Designing a nanobody against a DNA-binding phage protein

The target was a DNA-binding phage protein: MTLPDNYRRVLELIPTGSERPITNREIQRITGLSERAIREIVQRLTVSYKIPIGNVRGHNPGYYFPTNDAERFQGMIELDKQVTEEQKRLEVIKYGNLNEQDKYLKGGLV

The starting nanobody, numbered sequentially along its chain: EVQLVESGGGQVETGGSLRLSCQASGSVDEILHEAWFRQRPGKEREFVATIRPKDGSTTYGSSVKGRFTISRDNAKSTVYLQMNSLKPEDTAVYYCYAITLDDESWGQGTQVTVSS

The predicted pose of the binder on its target:
């Protein structure tokens, strides 16, 4: 199965192991792709091509290929945090009190 | 914040079984994952197994798959590690681990020794 050229260019830059991940910004610098395009490519590489790609945040952020069970677990946890945050947002949209913003825009209880 | 207390470690012969327990307290409803890690003598801490409290889904490290089973009693906020077909290579300090959106917590560890 062949990859589209931009997918291959991004995939080739992703390092093995979580010690020195590659940032979205560095991929932008090398490829000329936008931040959004790179995120979409990584998502498709993971979902459509089944390539495990971790993404760490914080001090040493960026993409990497997991090499062991601990690195796989790390990537899983980071993604599950994102899913949990989006599920909480969805619950508020589905069930939250309409006009709740009025507590903050029109003054709250004393 | 989550506090974790492991128990159930001990000495067992090769081929034997042992069950570890980890009781969580504090902000237990905020736990996204609970896991077991171990540190074998002279080695770095390694992943053993994890469970997601919300749906009970589990993932195992390659060295223990098929021999160990992680489970959770949600009412007691307690995670178990059933260890079967134990080998000398399973000798380690086993640590319970929990993670929330904001925090991670480790237990103090419990020693498992598998003799030949």

All structures and binding outcomes described here were predicted by computation, not measured.

The first variant changed aspartate 103 to glutamate in the nanobody's CDR3 loop, and the mutation was predicted to be tolerated, leaving binding about the same. Neither side chain kept a steady contact with the target, so lengthening the acid by one carbon probably had little to act on. The starting design remained the parent, the best design so far and the basis for the next variant.

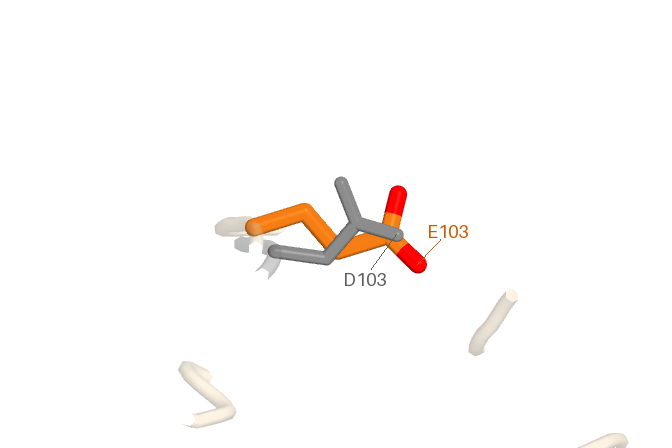
Aspartate 103 to glutamate, with the old side chain gray and the new one orange; target residues, blue in close-ups, are too distant to be drawn here. Dashes in these pictures mark polar contacts in a single prediction; some don't hold up in repeat predictions, and the text doesn't count them.

Changing arginine 52 to aspartate, in CDR2, was predicted to weaken binding greatly. Arg52 had formed a salt bridge with the target's Asp80, and the variant could not be placed reliably on the target. A short negative side chain cannot replace that charge pairing and may have repelled Asp80. The parent was kept.

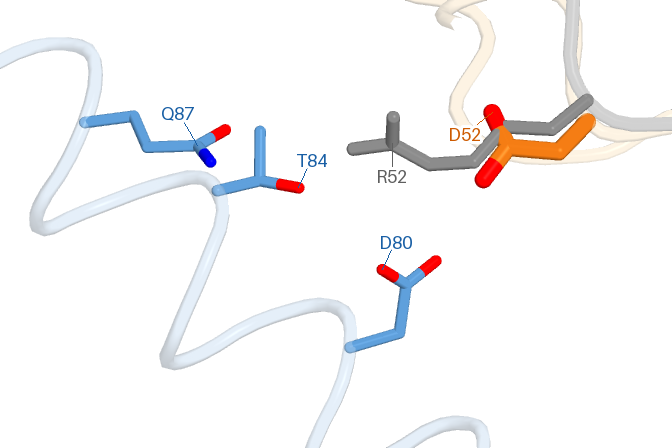
Arginine 52 to aspartate, with target Asp80, Thr84 and Gln87.

The next variant combined histidine 33 to arginine in CDR1, lysine 54 to serine in CDR2, and isoleucine 99 to tyrosine and leucine 101 to isoleucine in CDR3. The modelled interaction got much stronger. His33 had rested against the target's Met76 and Ile77 and hydrogen-bonded to Asp80, whereas Arg33 lay against Phe73 and Met76 and made a salt bridge with Asp80. Tyr99 kept the isoleucine's contacts with target Ile77 and Lys81, and also touched and hydrogen-bonded to Asp80.

Like the leucine before it, Ile101 touched target Lys81, but it added a backbone hydrogen bond there and exchanged contact with Thr84 for Glu85. Lys54 had only grazed target Gln87, and Ser54 had no lasting partner. The unchanged Arg52 gained a hydrogen bond to target Thr84. Better pairing around Asp80 is a plausible reason for the gain, although no single mutation can be credited. This variant became the parent.

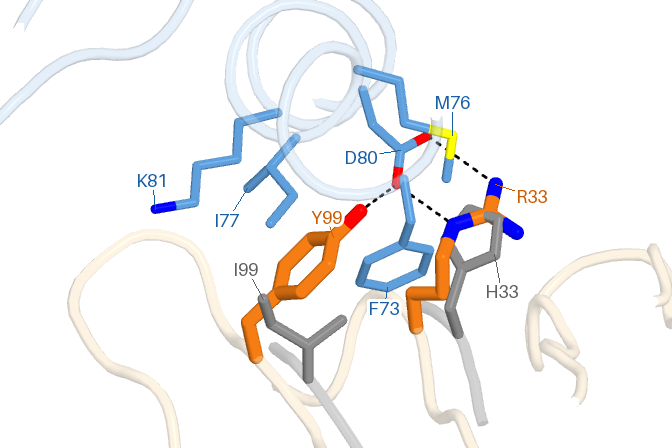
Isoleucine 99 to tyrosine and histidine 33 to arginine, with target Phe73, Met76, Ile77, Asp80 and Lys81.

In CDR1, leucine 32 to isoleucine was predicted to strengthen binding. Both residues sat against the target's Lys81 and Thr84, so the contacts do not explain the gain. Isoleucine branches closer to the backbone and may simply have fitted this stretch of helix better. The mutation was carried forward into a new parent.

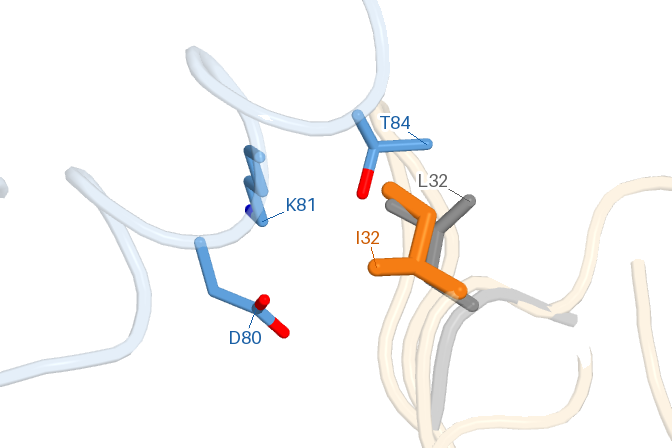
Leucine 32 to isoleucine, with target Asp80, Lys81 and Thr84.

Together, arginine 33 to asparagine, threonine 50 to histidine in CDR2, tyrosine 99 to proline and threonine 100 to serine in CDR3 were predicted to be very damaging. Asn33 offered target Asp80 a hydrogen bond in place of a salt bridge and no longer reached Phe73 or Met76. Pro99 touched only target Ile77, where the parent's tyrosine also met Phe73, Asp80 and Lys81. His50 preserved the threonine's contact with Phe73. Ser100 turned a marginal contact with Lys81 into a backbone hydrogen bond, but the nanobody's Ile32 lost its packing against that lysine, and Ile101 lost its hydrogen bond there and its contact with target Glu85. The losses apparently outweighed the gain, and the parent stayed.

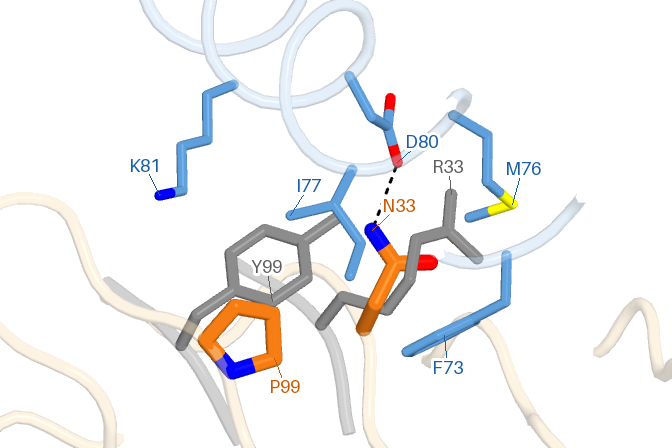
Tyrosine 99 to proline and arginine 33 to asparagine, with target Phe73, Met76, Ile77, Asp80 and Lys81.

With tyrosine 97 to tryptophan, in CDR3, the modelled interaction got much weaker. The larger ring still met the target's Phe73 and also reached Ile77, but the nanobody's Tyr99 lost its contact with Phe73. The added bulk may have disturbed the neighboring side chains, so an extra contact need not mean a better fit. Tyr97 was retained.

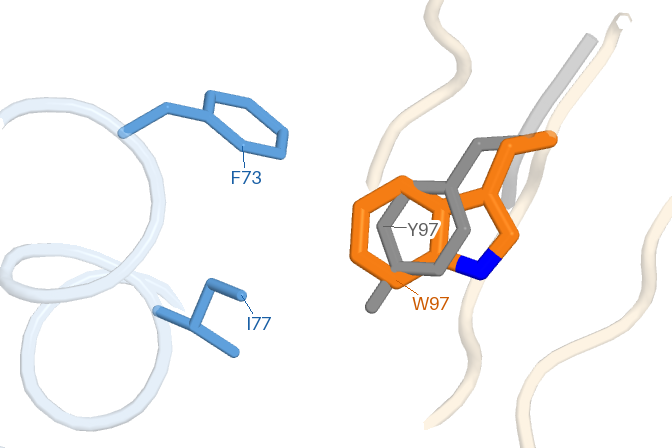
Tyrosine 97 to tryptophan, with target Phe73 and Ile77.

Alanine 35 to leucine, in CDR1, was predicted to weaken binding sharply. Leucine touched target Phe73 as alanine had, but the nanobody's Arg33 and framework Phe47 both lost that ring, and Phe47 also lost target Ala70. The small alanine probably left room for Phe73 to settle among its other partners, and it stayed in the parent.

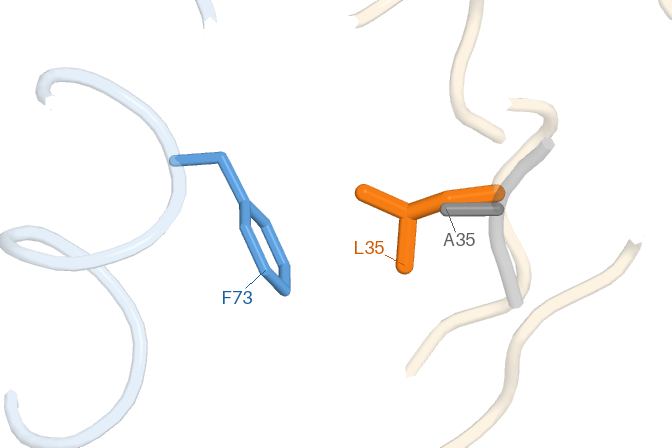
Alanine 35 to leucine, with target Phe73.

Another variant carried arginine 33 to histidine, proline 53 to isoleucine in CDR2, tyrosine 99 to threonine and isoleucine 101 to leucine. Its modelled interaction was far weaker. His33 hydrogen-bonded to target Asp80 without the salt bridge, and Thr99 reached only Ile77. Leu101 spread over target Lys81, Thr84, Glu85 and Lys88 but lacked the backbone hydrogen bond, while position 53 made no stable contact before or after. The nanobody's Arg52 now pressed against Asp80 but lost the hydrogen bonds it made to target Thr84 and Gln87 in the parent. Added packing seemingly did not make up for lost polar interactions, and the variant was dropped.

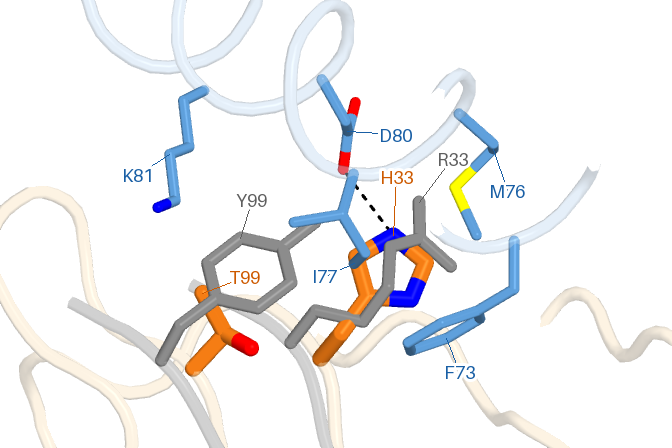
Arginine 33 to histidine and tyrosine 99 to threonine, with target Phe73, Met76, Ile77, Asp80 and Lys81.

The combination of arginine 33 to lysine, alanine 35 to arginine, arginine 52 to tyrosine and tyrosine 99 to tryptophan was predicted to be severely damaging. No dependable bound structure emerged, so new contacts could not be read. The mutations replaced the side chains that engaged target Asp80 and put a large charged group where alanine had met Phe73. Either could have contributed, and none of the mutations was kept.

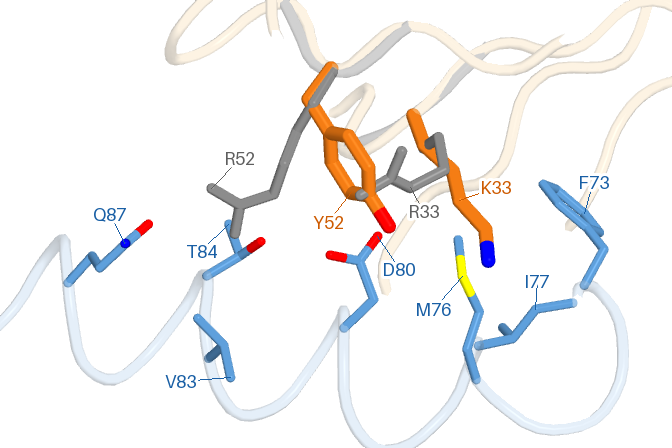
Arginine 52 to tyrosine and arginine 33 to lysine, laid onto the parent's pose, with target residues including Phe73, Met76, Asp80 and Thr84.

On its own, arginine 33 to tryptophan made the modelled interaction much weaker, and the nanobody's position on the target became uncertain. Tryptophan might seem suited to the target's hydrophobic Phe73 and Met76, but it is bulky and cannot form a salt bridge with Asp80. Arginine, which was kept, probably suited this site by combining a flexible hydrocarbon stem with a charged tip.

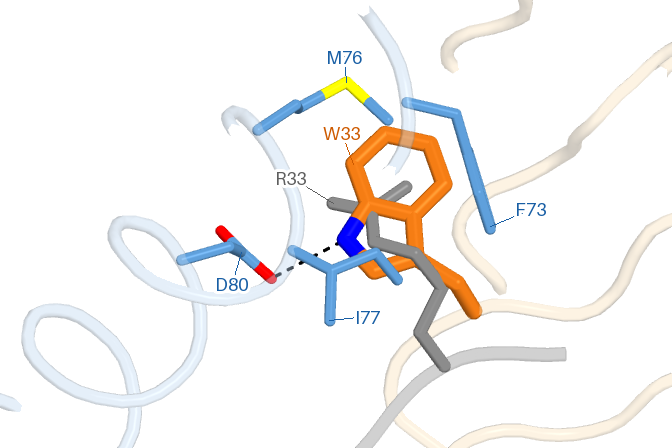
Arginine 33 to tryptophan, with target Phe73, Met76, Ile77 and Asp80.

Mutating arginine 52 to phenylalanine was predicted to be highly damaging. The ring found target Met76, but the salt bridge to Asp80 and the hydrogen bonds to Thr84 and Gln87 were gone. In the nanobody's framework, Ser62 also lost a hydrogen bond to target Asp69. A hydrophobic contact appeared to be a poor exchange for this polar network, and Arg52 remained.

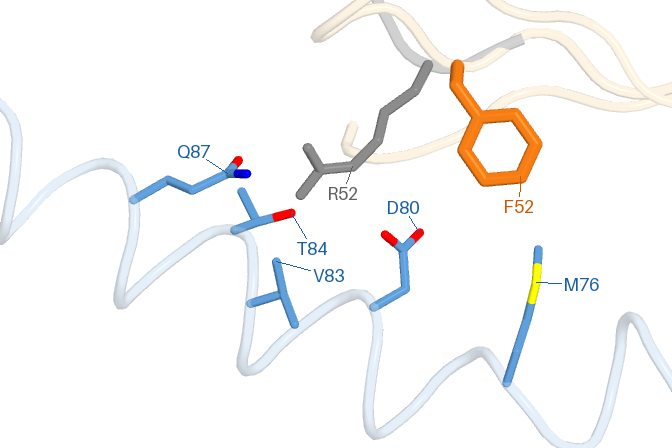
Arginine 52 to phenylalanine, with target Met76, Asp80, Val83, Thr84 and Gln87.

Isoleucine 32 to valine, arginine 33 to glycine, alanine 35 to lysine and arginine 52 to lysine came next, and were jointly predicted to weaken binding greatly. The modelled complex was too uncertain to assign contacts. Glycine removed a side chain that had paired with target Asp80, and Lys35 may have crowded target Phe73, so the milder mutations at 32 and 52 could not be judged separately. The parent was unchanged.

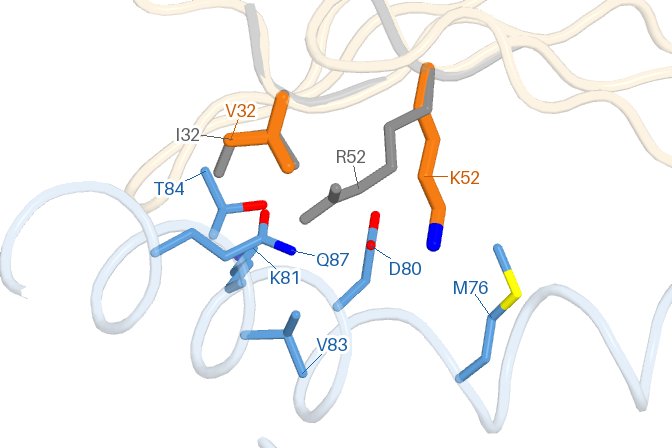
Arginine 52 to lysine and isoleucine 32 to valine, laid onto the parent's pose, with target residues including Asp80, Lys81, Thr84 and Gln87.

When arginine 33 to asparagine, alanine 35 to leucine, arginine 52 to glutamine and isoleucine 101 to histidine were combined, the modelled interaction got far weaker. No convincing binding arrangement was found. Neutral amides now stood in for the positive charges facing target Asp80, a likely cost on top of Leu35, which had already been predicted to be damaging alone. This variant was set aside.

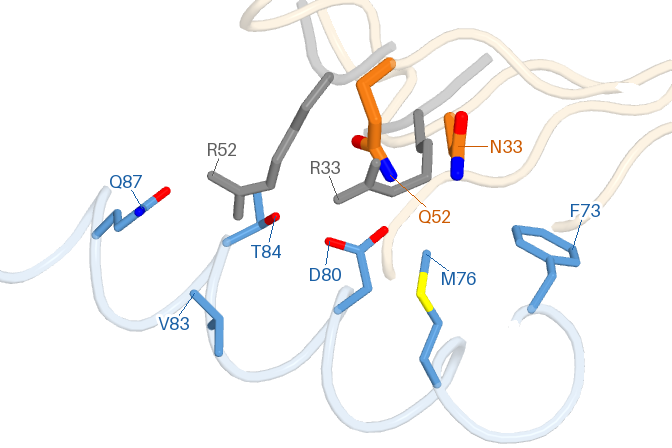
Arginine 33 to asparagine and arginine 52 to glutamine, with target residues including Phe73, Asp80, Thr84 and Gln87.

A variant with isoleucine 32 to tyrosine, arginine 52 to lysine, tyrosine 99 to leucine and isoleucine 101 to glutamate was predicted to bind much more weakly. Lys52 reproduced the arginine's salt bridge and hydrogen bonds, and Tyr32 kept the contacts with target Lys81 and Thr84 while adding Asp80. Leu99, however, touched only target Ile77. Glu101 retained the backbone hydrogen bond to Lys81 but brought a negative charge close to the target's Glu85. That repulsion and the loss of Tyr99 are plausible causes, though neither was tested alone. The parent was retained.

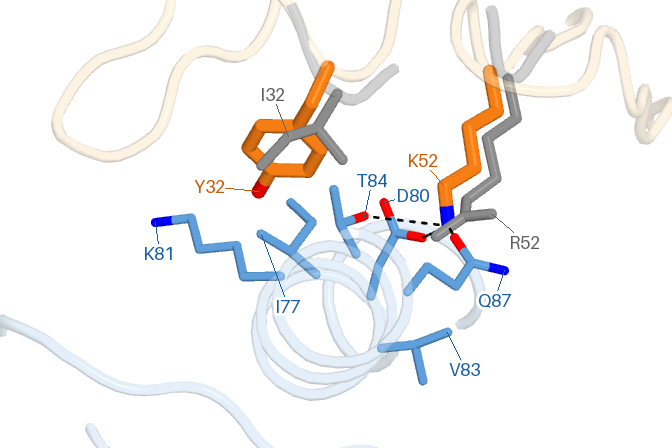
Arginine 52 to lysine and isoleucine 32 to tyrosine, with target residues including Asp80, Lys81, Thr84 and Gln87.

The set of isoleucine 32 to leucine, arginine 52 to asparagine, tyrosine 99 to threonine and isoleucine 101 to leucine was predicted to be very damaging, and it gave no trustworthy placement on the target. It undid the earlier gain at position 32, and the short, neutral side chains at 52 and 99 were probably less able to engage target Asp80. It was not carried forward.

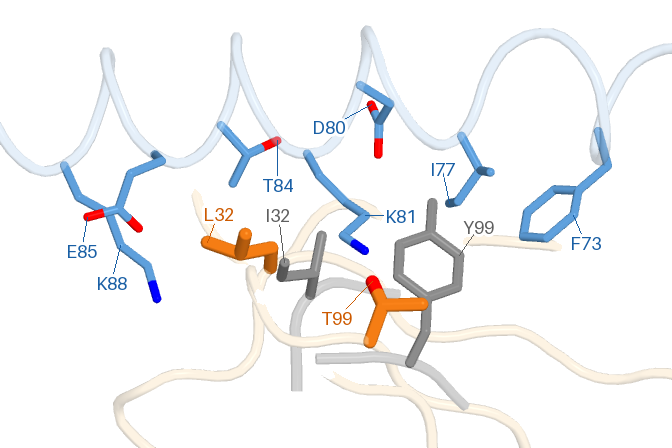
Tyrosine 99 to threonine and isoleucine 32 to leucine, with target residues including Ile77, Asp80, Lys81 and Thr84.

Changing tyrosine 97 to isoleucine was predicted to weaken binding by a wide margin. The tyrosine had rested against target Phe73, whereas isoleucine held no consistent contact. The nanobody's Arg33 and Ile101 picked up target Ile77 and Thr84, respectively, but hydrogen bonds were lost from Arg52 to target Thr84 and Gln87 and from Tyr99 to target Asp80. This suggests that Tyr97, which stayed, helped seat the wider interface.

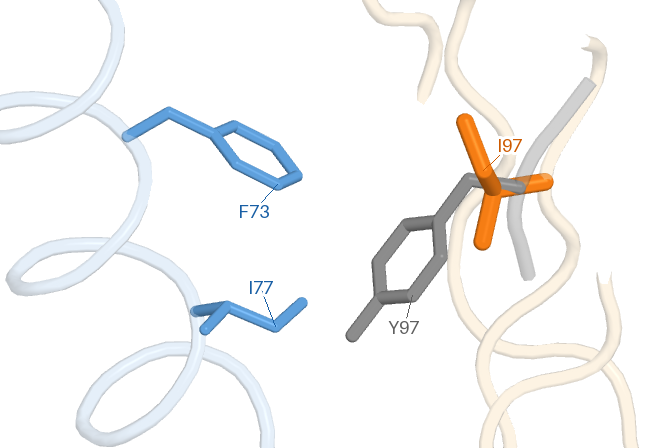
Tyrosine 97 to isoleucine, with target Phe73 and Ile77.

The best design overall was the parent produced by leucine 32 to isoleucine, which also carried Arg33, Ser54, Tyr99 and Ile101. Its interface was modelled with confidence, and its predicted binding was much stronger than that of the starting nanobody.

Its sequence was: EVQLVESGGGQVETGGSLRLSCQASGSVDEIIREAWFRQRPGKEREFVATIRPSDGSTTYGSSVKGRFTISRDNAKSTVYLQMNSLKPEDTAVYYCYAYTIDDESWGQGTQVTVSS

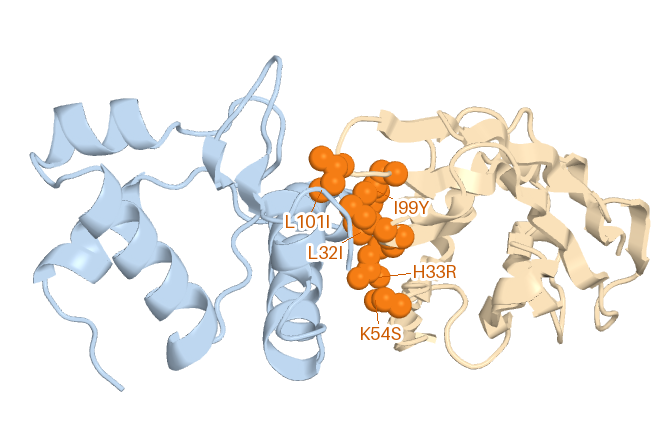
The final complex, with the target pale blue, the nanobody pale orange and the side chains that differ from the start as orange spheres.

Taken together, the predictions favor a binder that satisfies both the acidic Asp80 and the aromatic Phe73 on the target's helical surface. Around Asp80, they favor arginine at nanobody positions 33 and 52, along with a tyrosine at 99 that can both pack and donate a hydrogen bond, although position 99 was never changed alone. Around Phe73, they favor a small alanine at 35 and a tyrosine at 97, supported by the nanobody's Phe37, Phe47 and Thr50, with Ser62 hydrogen-bonding to target Asp69. Isoleucines at 32 and 101 cover the target's Lys81, Thr84 and Glu85. The predictions argue against removing the positive charges facing Asp80, adding bulk at 35, or exchanging Tyr97 for a larger ring or a shorter aliphatic side chain, and, less certainly, against shortening residue 99 or placing an acid beside target Glu85.